A nanobody against an actinomycete 1-deoxy-D-xylulose-5-phosphate synthase

The starting design was a 118-residue nanobody (VHH), modelled against a patch of strands and loops on 1-deoxy-D-xylulose-5-phosphate synthase from Actinomycetes. The target sequence may represent one domain of the protein.

Target: MRPRILYVELKTGYNTDQGPAWISRVSFSKSGRTIYFKGRTLAHHRTFDGNHVDVETGEAFWVSGPKRDRTDRRYSNLPVSVDDEVMEEYQAFLAGEPLIPSRHRKRA

Starting design: QWQLVESGGGLVQAGGSLRLSCTASGFTFTDYLFGWYRQTAGNEREWVAFINVEGDPDYADSVKGRFTISRDNAKNTVYLQMNSLKPEDTAVYYCAAVSRFRPNKLHWGQGTPVTVSS

The two are predicted to dock like this:
């Protein structure tokens, strides 16, 4: 599975979104269930407040496609760290462009 | 009190197979994701495989196609079938569990040694 730009949030408790969060390019295992993120291996495991767990620490993470309306955090207005390497592509996404280059599938 | 007990380790020739077992007690077994890890002397533990509560597995690249993780909820047991073993698979193998309700901690077993001779 090709690397994707995703929203990634460390879950710090039940029913909260106040943990650190990022917009980052992540890579995947061949199955697509495991995510490699900033040196962490995040296995797919639906928990009470997340959908992945760090295999080394047991920490829960929420991982999803980014939202154009910036409602990736549901409860708080805390900042989300957008990695420098994805900033231009992410800003274009917020303005209406697809995250995946569409040169071969769509010619707008 | 919760407990994880690994078994099935031993000495095997390269190319051979072993099946490791991890039996859980004191847990509501079906609420946990389980993993296998391995450690050689002087190194950090290395993740080998996970199996979630739905029975979906995933593997480290170094063991894909050779190792299979499975779970038997009726027996409160997780298995690691290790085929086509190589000397570099020599390690102490550990089982670990993560609660889907209260993550943030791995619950570890005591380990079972595996030696693969050339």
């Amino acid at each position: 599975m090709r690397p994707r730009i995703l929203y990634v949030e460390l879950k710090t408790g039940y029913n909260t979104d106040q943990g650190p969060a990022w917009i980052s390019r992540v890579s995947f295992s061949k199955s697509g269930r495991t995510i490699y993120f900033k040196g962490r291996t995040l296995a797919h495991h639906r928990t009470f407040d997340g959908n992945h767990v760090d295999v080394e620490t047991g920490e829960a993470f929420w991982v999803s496609g980014p939202k154009r309306d910036r409602t990736d955090r549901r409860y708080s207005n805390l900042p989300v760290s957008v990695d420098d390497e994805v900033m231009e592509e992410y800003q274009a996404f917020l303005a209406g462009e697809p995250l995946i280059p569409s040169r071969h599938r769509k010619r707008a | 009190q919760w407990q994880l007990v690994e078994s099935g380790g031993g000495l095997v020739q390269a190319g051979g197979s072993l099946r490791l077992s991890c039996t859980a007690s004191g847990f509501t077994f079906t609420d946990y994701l389980f993993g296998w890890y391995r450690q050689t002397a002087g190194n950090e533990r290395e993740w080998v495989a996970f199996i979630n509560v739905e029975g979906d597995p995933d593997y480290a690249d170094s063991v894909k196609g050779r190792f299979t993780i499975s779970r038997d909820n009726a027996k409160n047991t997780v298995y690691l079938q290790m085929n086509s073993l190589k000397p570099e698979d020599t390690a102490v193998y550990y089982c670990a569990a993560v609660s889907r309700f209260r993550p943030n901690k791995l619950h570890w077993g005591q380990g079972t040694p595996v030696t693969v001779s050339s």

Numbering is sequential along each chain and follows no antibody scheme. Binder residues Y37, W47 and F50 gathered around target V55, while L33 of CDR1 rested against target H45. CDR2 formed hydrogen bonds in the stretch from target S29 to T34. CDR3 ran from target T47 and F48 across to the segment from E56 to A60. All structures and outcomes here were computed, and none was confirmed by experiment. Each variant was compared with the baseline, the best design up to that point.

The first variant carried L33I/N52H. Binder L33 lay against target H45, and N52 in CDR2 brushed target H44 and H45. Computed binding went down sharply, and the nanobody could not be placed with confidence. A β-branched isoleucine or a larger histidine may have fitted poorly beside H45, but their effects could not be separated.

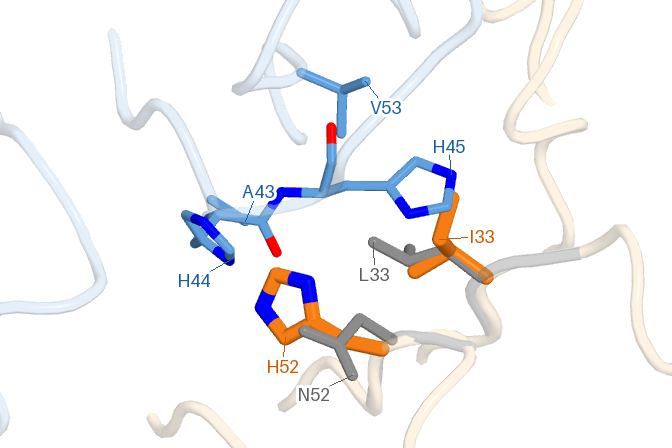
L33I/N52H laid onto the baseline pose near target A43, H44, H45 and V53, with old side chains gray, new ones orange and target residues blue. These views use one predicted model apiece and draw its polar contacts as dashes; the discussion ignores those that don't recur across predictions.

L106N changed a CDR3 leucine that leaned on target E56 and T57. Predicted binding was far weaker, with no reliable arrangement of the complex. Leucine probably covered the nonpolar parts of these polar residues, a task for which asparagine is poorly suited despite its similar size.

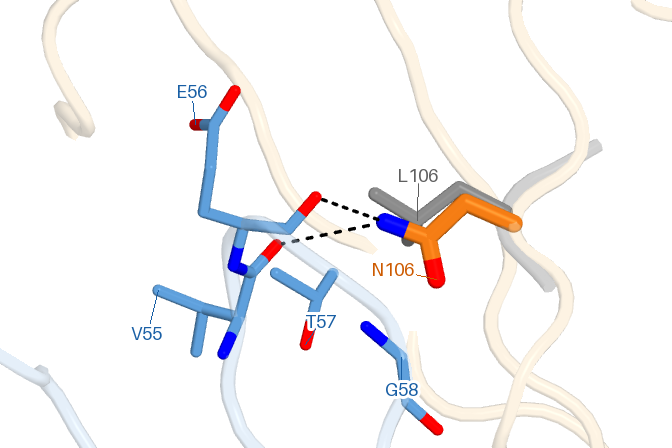
L106N beside target V55, E56, T57 and G58.

D58G/F101V altered two loops. In CDR2, D58 was hydrogen-bonded to target S29, S31 and T34, and in CDR3, F101 lay against target F48. Predicted affinity was much higher, and this variant became the baseline. The new glycine only grazed T34, the valine only grazed F48, and binder F50 lost contact with target V53. These losses did not explain the gain. One or both smaller residues may have let the binder settle with less strain.

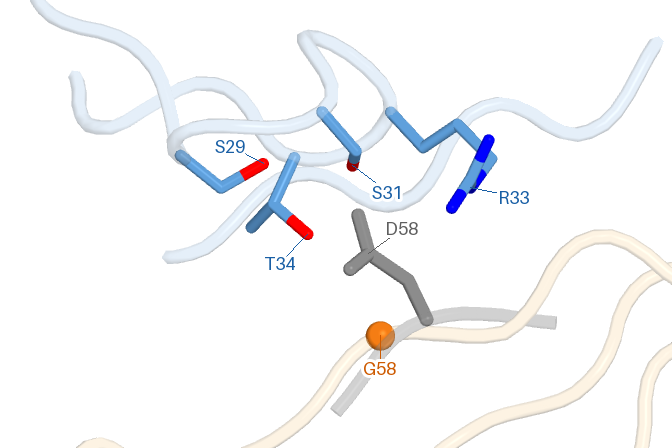
D58G beside target S29, S31, R33 and T34.

D56E lengthened an acidic CDR2 side chain that rested against target R33. The edit was predicted to impair binding. The glutamate nevertheless kept that contact and formed a salt bridge with R33. Contacts shifted elsewhere, with binder V98 leaving target G58 and pressing against target H45. Accommodating the longer side chain may have cost more than the charge pair returned.

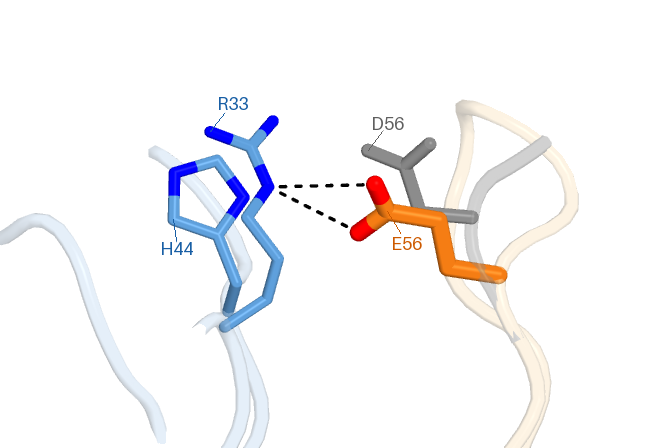
D56E beside target R33 and H44.

R100D reversed a charge in CDR3. The arginine lay along target H45, hydrogen-bonded to the backbone of target R46, and paired its own backbone with that of target F48. By the model, the variant was far less likely to bind, and its placement was uncertain. A short, negatively charged side chain may have been unable to hold this part of CDR3 against the target loop.

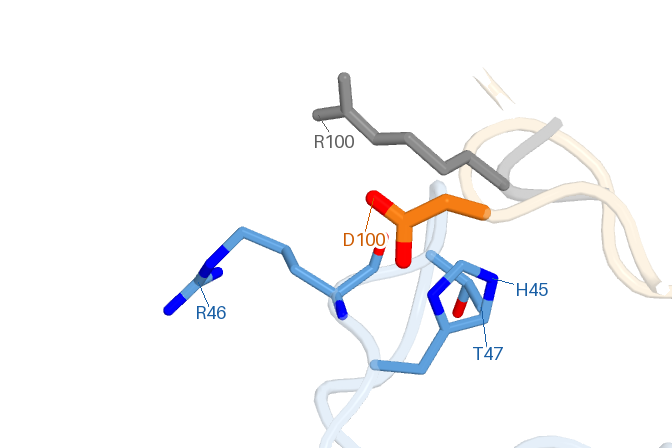
R100D laid onto the baseline pose near target H45, R46 and T47.

N104T replaced a CDR3 asparagine that shared a backbone hydrogen bond with target G58 and also bonded to the backbone of target A60. Computed binding fell steeply, and no dependable pose emerged. Threonine branches next to the main chain, which may have disfavored the loop shape needed to meet target G58.

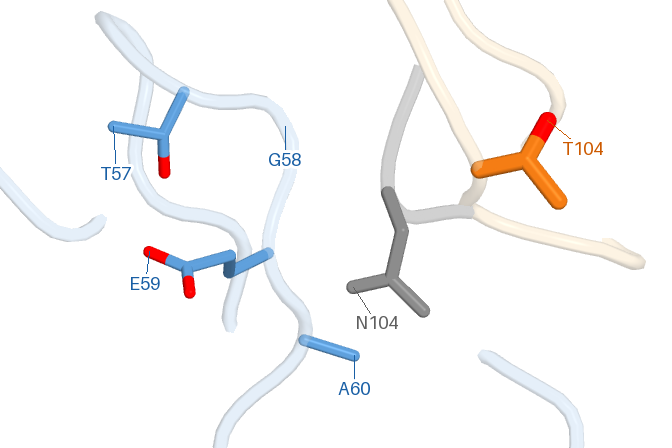
N104T beside target T57, G58, E59 and A60.

Y32F/P57T combined edits in CDR1 and CDR2. Binder Y32 had only a glancing contact with target H45, while P57 touched target R33 and hydrogen-bonded to it through the backbone. Predicted binding was about the same, and the baseline was kept. The phenylalanine still skimmed H45, but the threonine had no steady partner on the target. The proline's contacts thus appeared dispensable, at least in this combination.

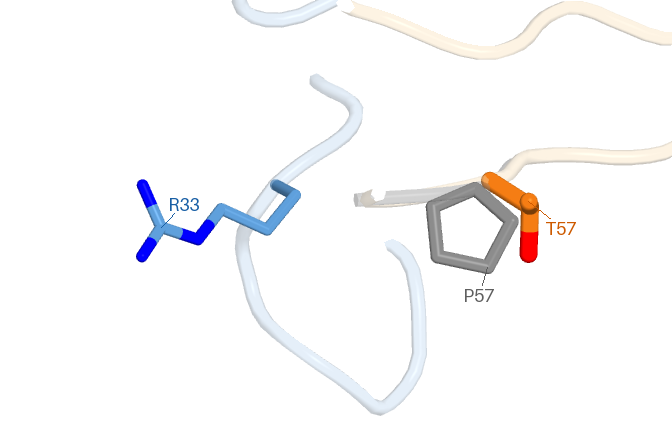
P57T beside target R33.

R100S put a small, neutral residue in place of the arginine that engaged target H45, R46 and F48. Predicted affinity was much lower. Serine made only faint contact with target T47 and F48, and the backbone pairing was gone. Binder V98 also lost target G58, and N104 lost its bond to target A60. The disturbance seemed to spread along CDR3 even without an added negative charge.

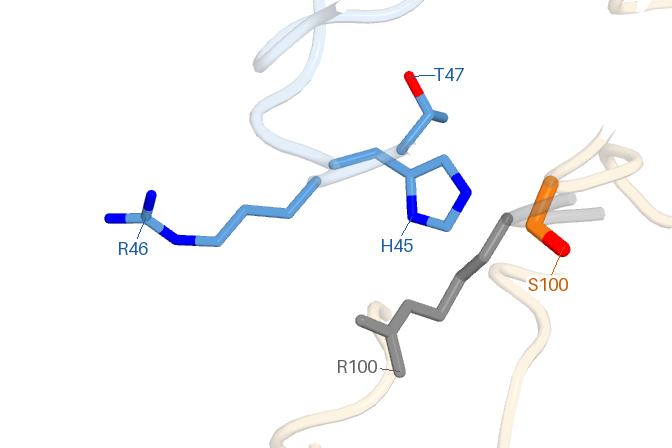
R100S beside target H45, R46 and T47.

R100N/K105S changed the same arginine together with a CDR3 lysine at the fringe of target T57 and G58. Computed binding was essentially unchanged, and neither edit was carried forward. Asparagine kept the backbone bond to target F48 without the contacts to H45 and R46, and the serine remained peripheral. Arginine was therefore replaceable in this setting, perhaps because the loop stayed in position, although a contribution from K105S could not be excluded.

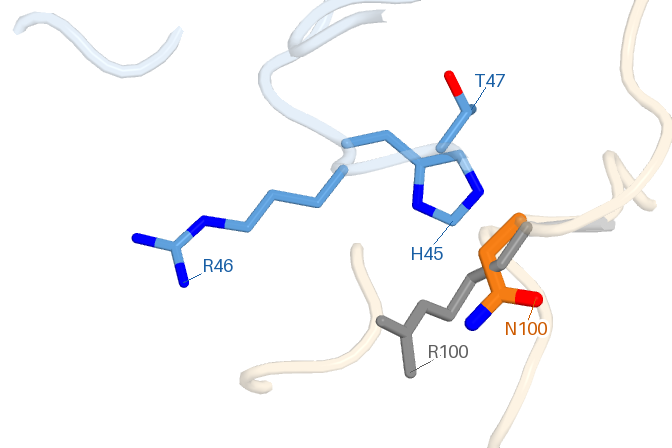
R100N beside target H45, R46 and T47.

R100E exchanged the arginine lying along target H45, R46 and F48 for a fairly long acidic residue. It was predicted to impair binding severely, and the model found no convincing placement. Glutamate's extra reach did not make it a workable alternative to aspartate, suggesting that a carboxylate suited this site poorly, possibly because of nearby backbone carbonyls.

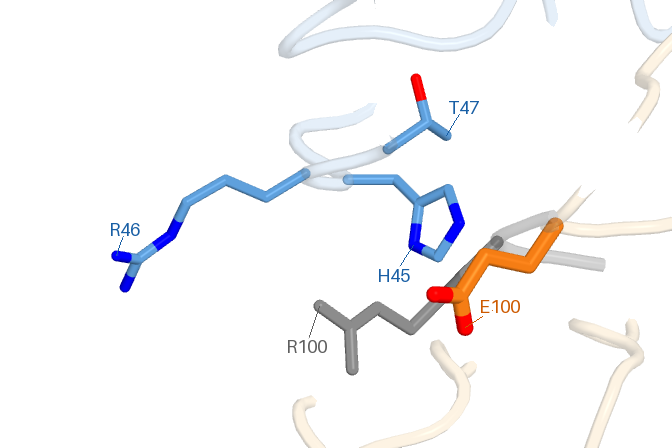
R100E beside target H45, R46 and T47.

F50N removed a CDR2 aromatic ring that, in the baseline, sat against target R33, T34 and A43. Predicted binding was much weaker, and the binder's position became unreliable. The ring probably supplied a broad nonpolar surface over the small alanine and the carbon atoms of its neighbors, which a short amide could not replace.

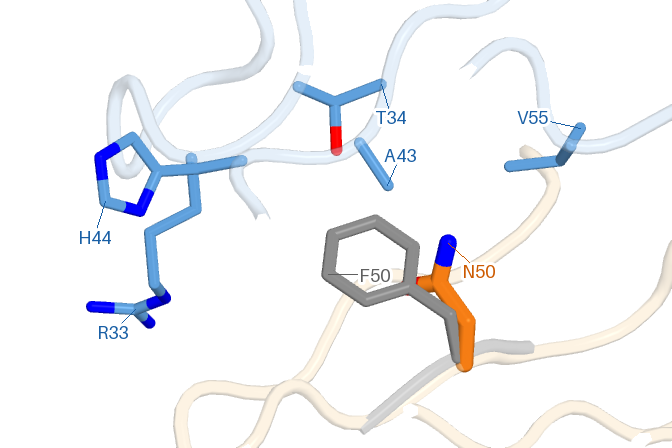
F50N laid onto the baseline pose near target R33, T34, A43, H44 and V55.

Y59D replaced a CDR2 tyrosine that only just reached target Y36. Predicted affinity was about level, so the baseline stood. The aspartate made similarly little contact with Y36. A large change in size and charge was presumably tolerated because this position lay at the rim of the interface.

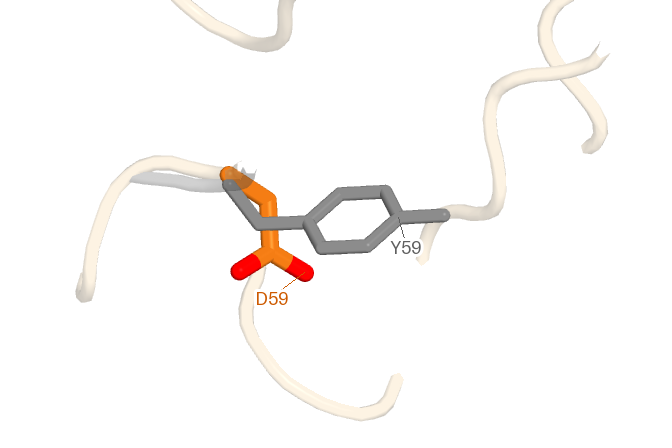
Y59D, with no target residue close enough to be drawn.

D56W placed a large aromatic residue where the binder's aspartate met target R33. The model rated the variant far less likely to bind and could not dock it with confidence. Tryptophan can stack against arginine, but it needs room and a suitable angle. Together with D56E, the result suggested that this site favored a short side chain.

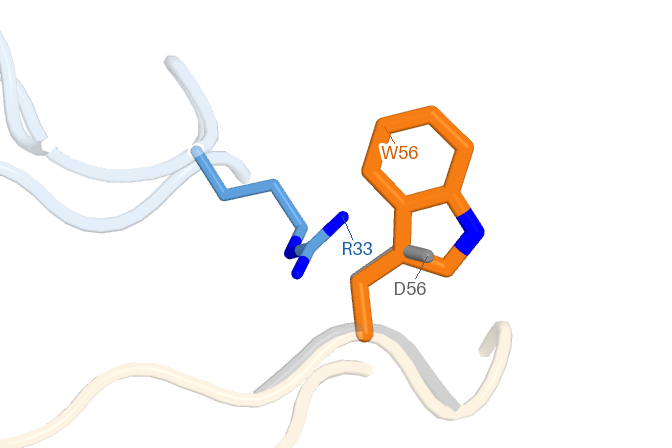
D56W laid onto the baseline pose near target R33.

N104G removed the side chain from the CDR3 residue that bonded to the backbones of target G58 and A60. Computed binding went up, and the edit joined D58G/F101V in the baseline. Glycine kept the backbone bond to target G58 and gave up the bond to A60, while binder L106 gained contact with target G58. Glycine can adopt backbone angles that are difficult for threonine, and asparagine is intermediate in this respect. A need for such a conformation would account for the order of all three residues.

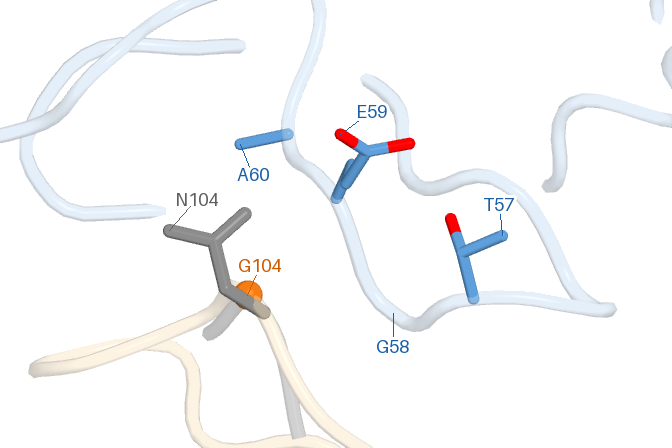
N104G beside target T57, G58, E59 and A60.

L33F enlarged the CDR1 residue resting on target H45. Predicted binding was weaker. The ring reached target A43 and V53 as well as H45, and binder N52 also settled against H45, but binder V98 lost its contact with V53. Phenylalanine may have won its extra contacts by crowding CDR3 out of a better position.

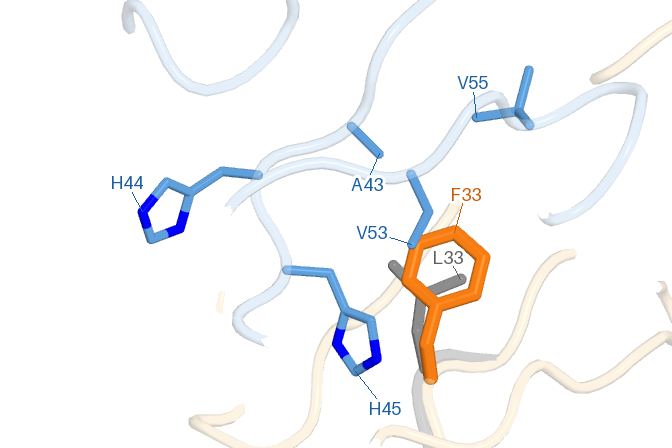
L33F beside target A43, H44, H45, V53 and V55.

L33S substituted a small polar residue for the same leucine next to target H45. Computed binding stayed about where it was, and leucine was retained. Serine both touched H45 and hydrogen-bonded to it. The binder's backbone bond to H45 passed from V98 to S99, R100 lost its backbone bond to target F48, and F50 traded target R33 for V53 and V55. The gains and losses apparently offset each other.

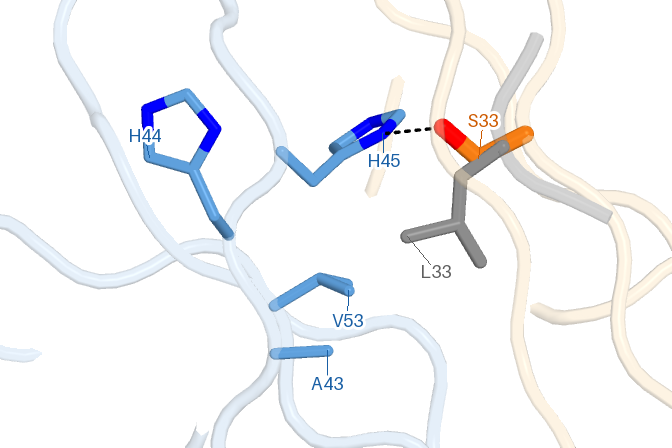
L33S beside target A43, H44, H45 and V53.

V98A/S99I changed adjacent CDR3 residues. V98 nestled against target V53 and G58 and bonded through its backbone to target H45, while S99 lightly touched target H45 and T47. Predicted affinity was far lower. The alanine scarcely reached H45, the isoleucine made no consistent contact, and binder P103 came away from target T47 and A60. Loss of the valine's bulk, the added bulk next to it, or both may have unseated the loop.

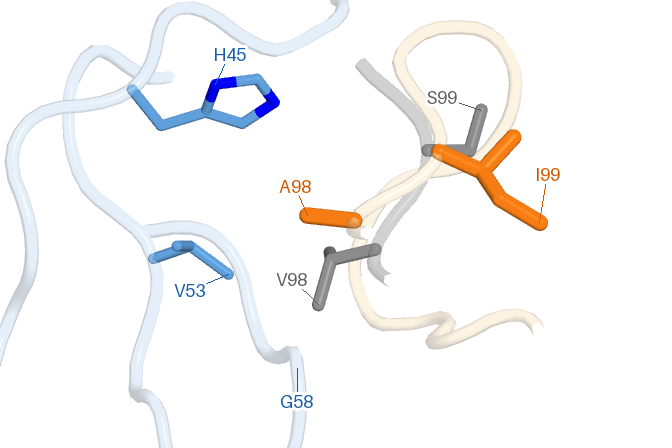
V98A/S99I beside target H45, V53 and G58.

The best design overall carried D58G/F101V/N104G. Its predicted binding was far stronger than that of the starting design, and its interface was modelled with confidence.

Final design: QWQLVESGGGLVQAGGSLRLSCTASGFTFTDYLFGWYRQTAGNEREWVAFINVEGDPGYADSVKGRFTISRDNAKNTVYLQMNSLKPEDTAVYYCAAVSRVRPGKLHWGQGTPVTVSS

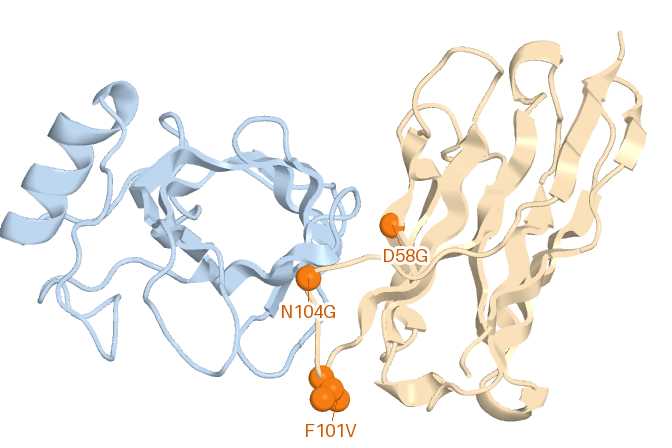
The whole final complex, with the target pale blue, the binder pale orange and the side chains that differ from the start as orange spheres.

The predictions favored a binder that laid nonpolar side chains over the target's strands and fitted CDR3 closely to the adjoining loops. In the final design, binder W47 covered target T41 and V55, F50 covered target R33 and A43, and V98 met target V53 and G58. Binder P103 lay against target T47 and A60, and L106 spanned target E56 to G58. Binder Y37 and N52 hydrogen-bonded to the target backbone at V55 and H44. Among these binder positions, single edits supported an aromatic ring at 50 and a hydrophobic residue at 106, while the others were never changed alone.

Around that core, the model preferred a short aspartate at binder 56, which ended in a salt bridge with target R33, and glycine at 104 for the backbone bond to target G58. It also favored glycine at binder 58 and valine at 101, taken as a pair. Binder position 100 accepted arginine, or asparagine alongside K105S, and position 33 accepted leucine or serine against target H45.

The predictions argued against acidic residues or serine at binder 100, threonine at 104, larger residues at 56, phenylalanine at 33 and asparagine at 50 or 106, as well as the pairs L33I/N52H and V98A/S99I. Added contacts were a poor guide on their own, since the gains in computed binding came from smaller residues that probably let the loops fit the target more easily.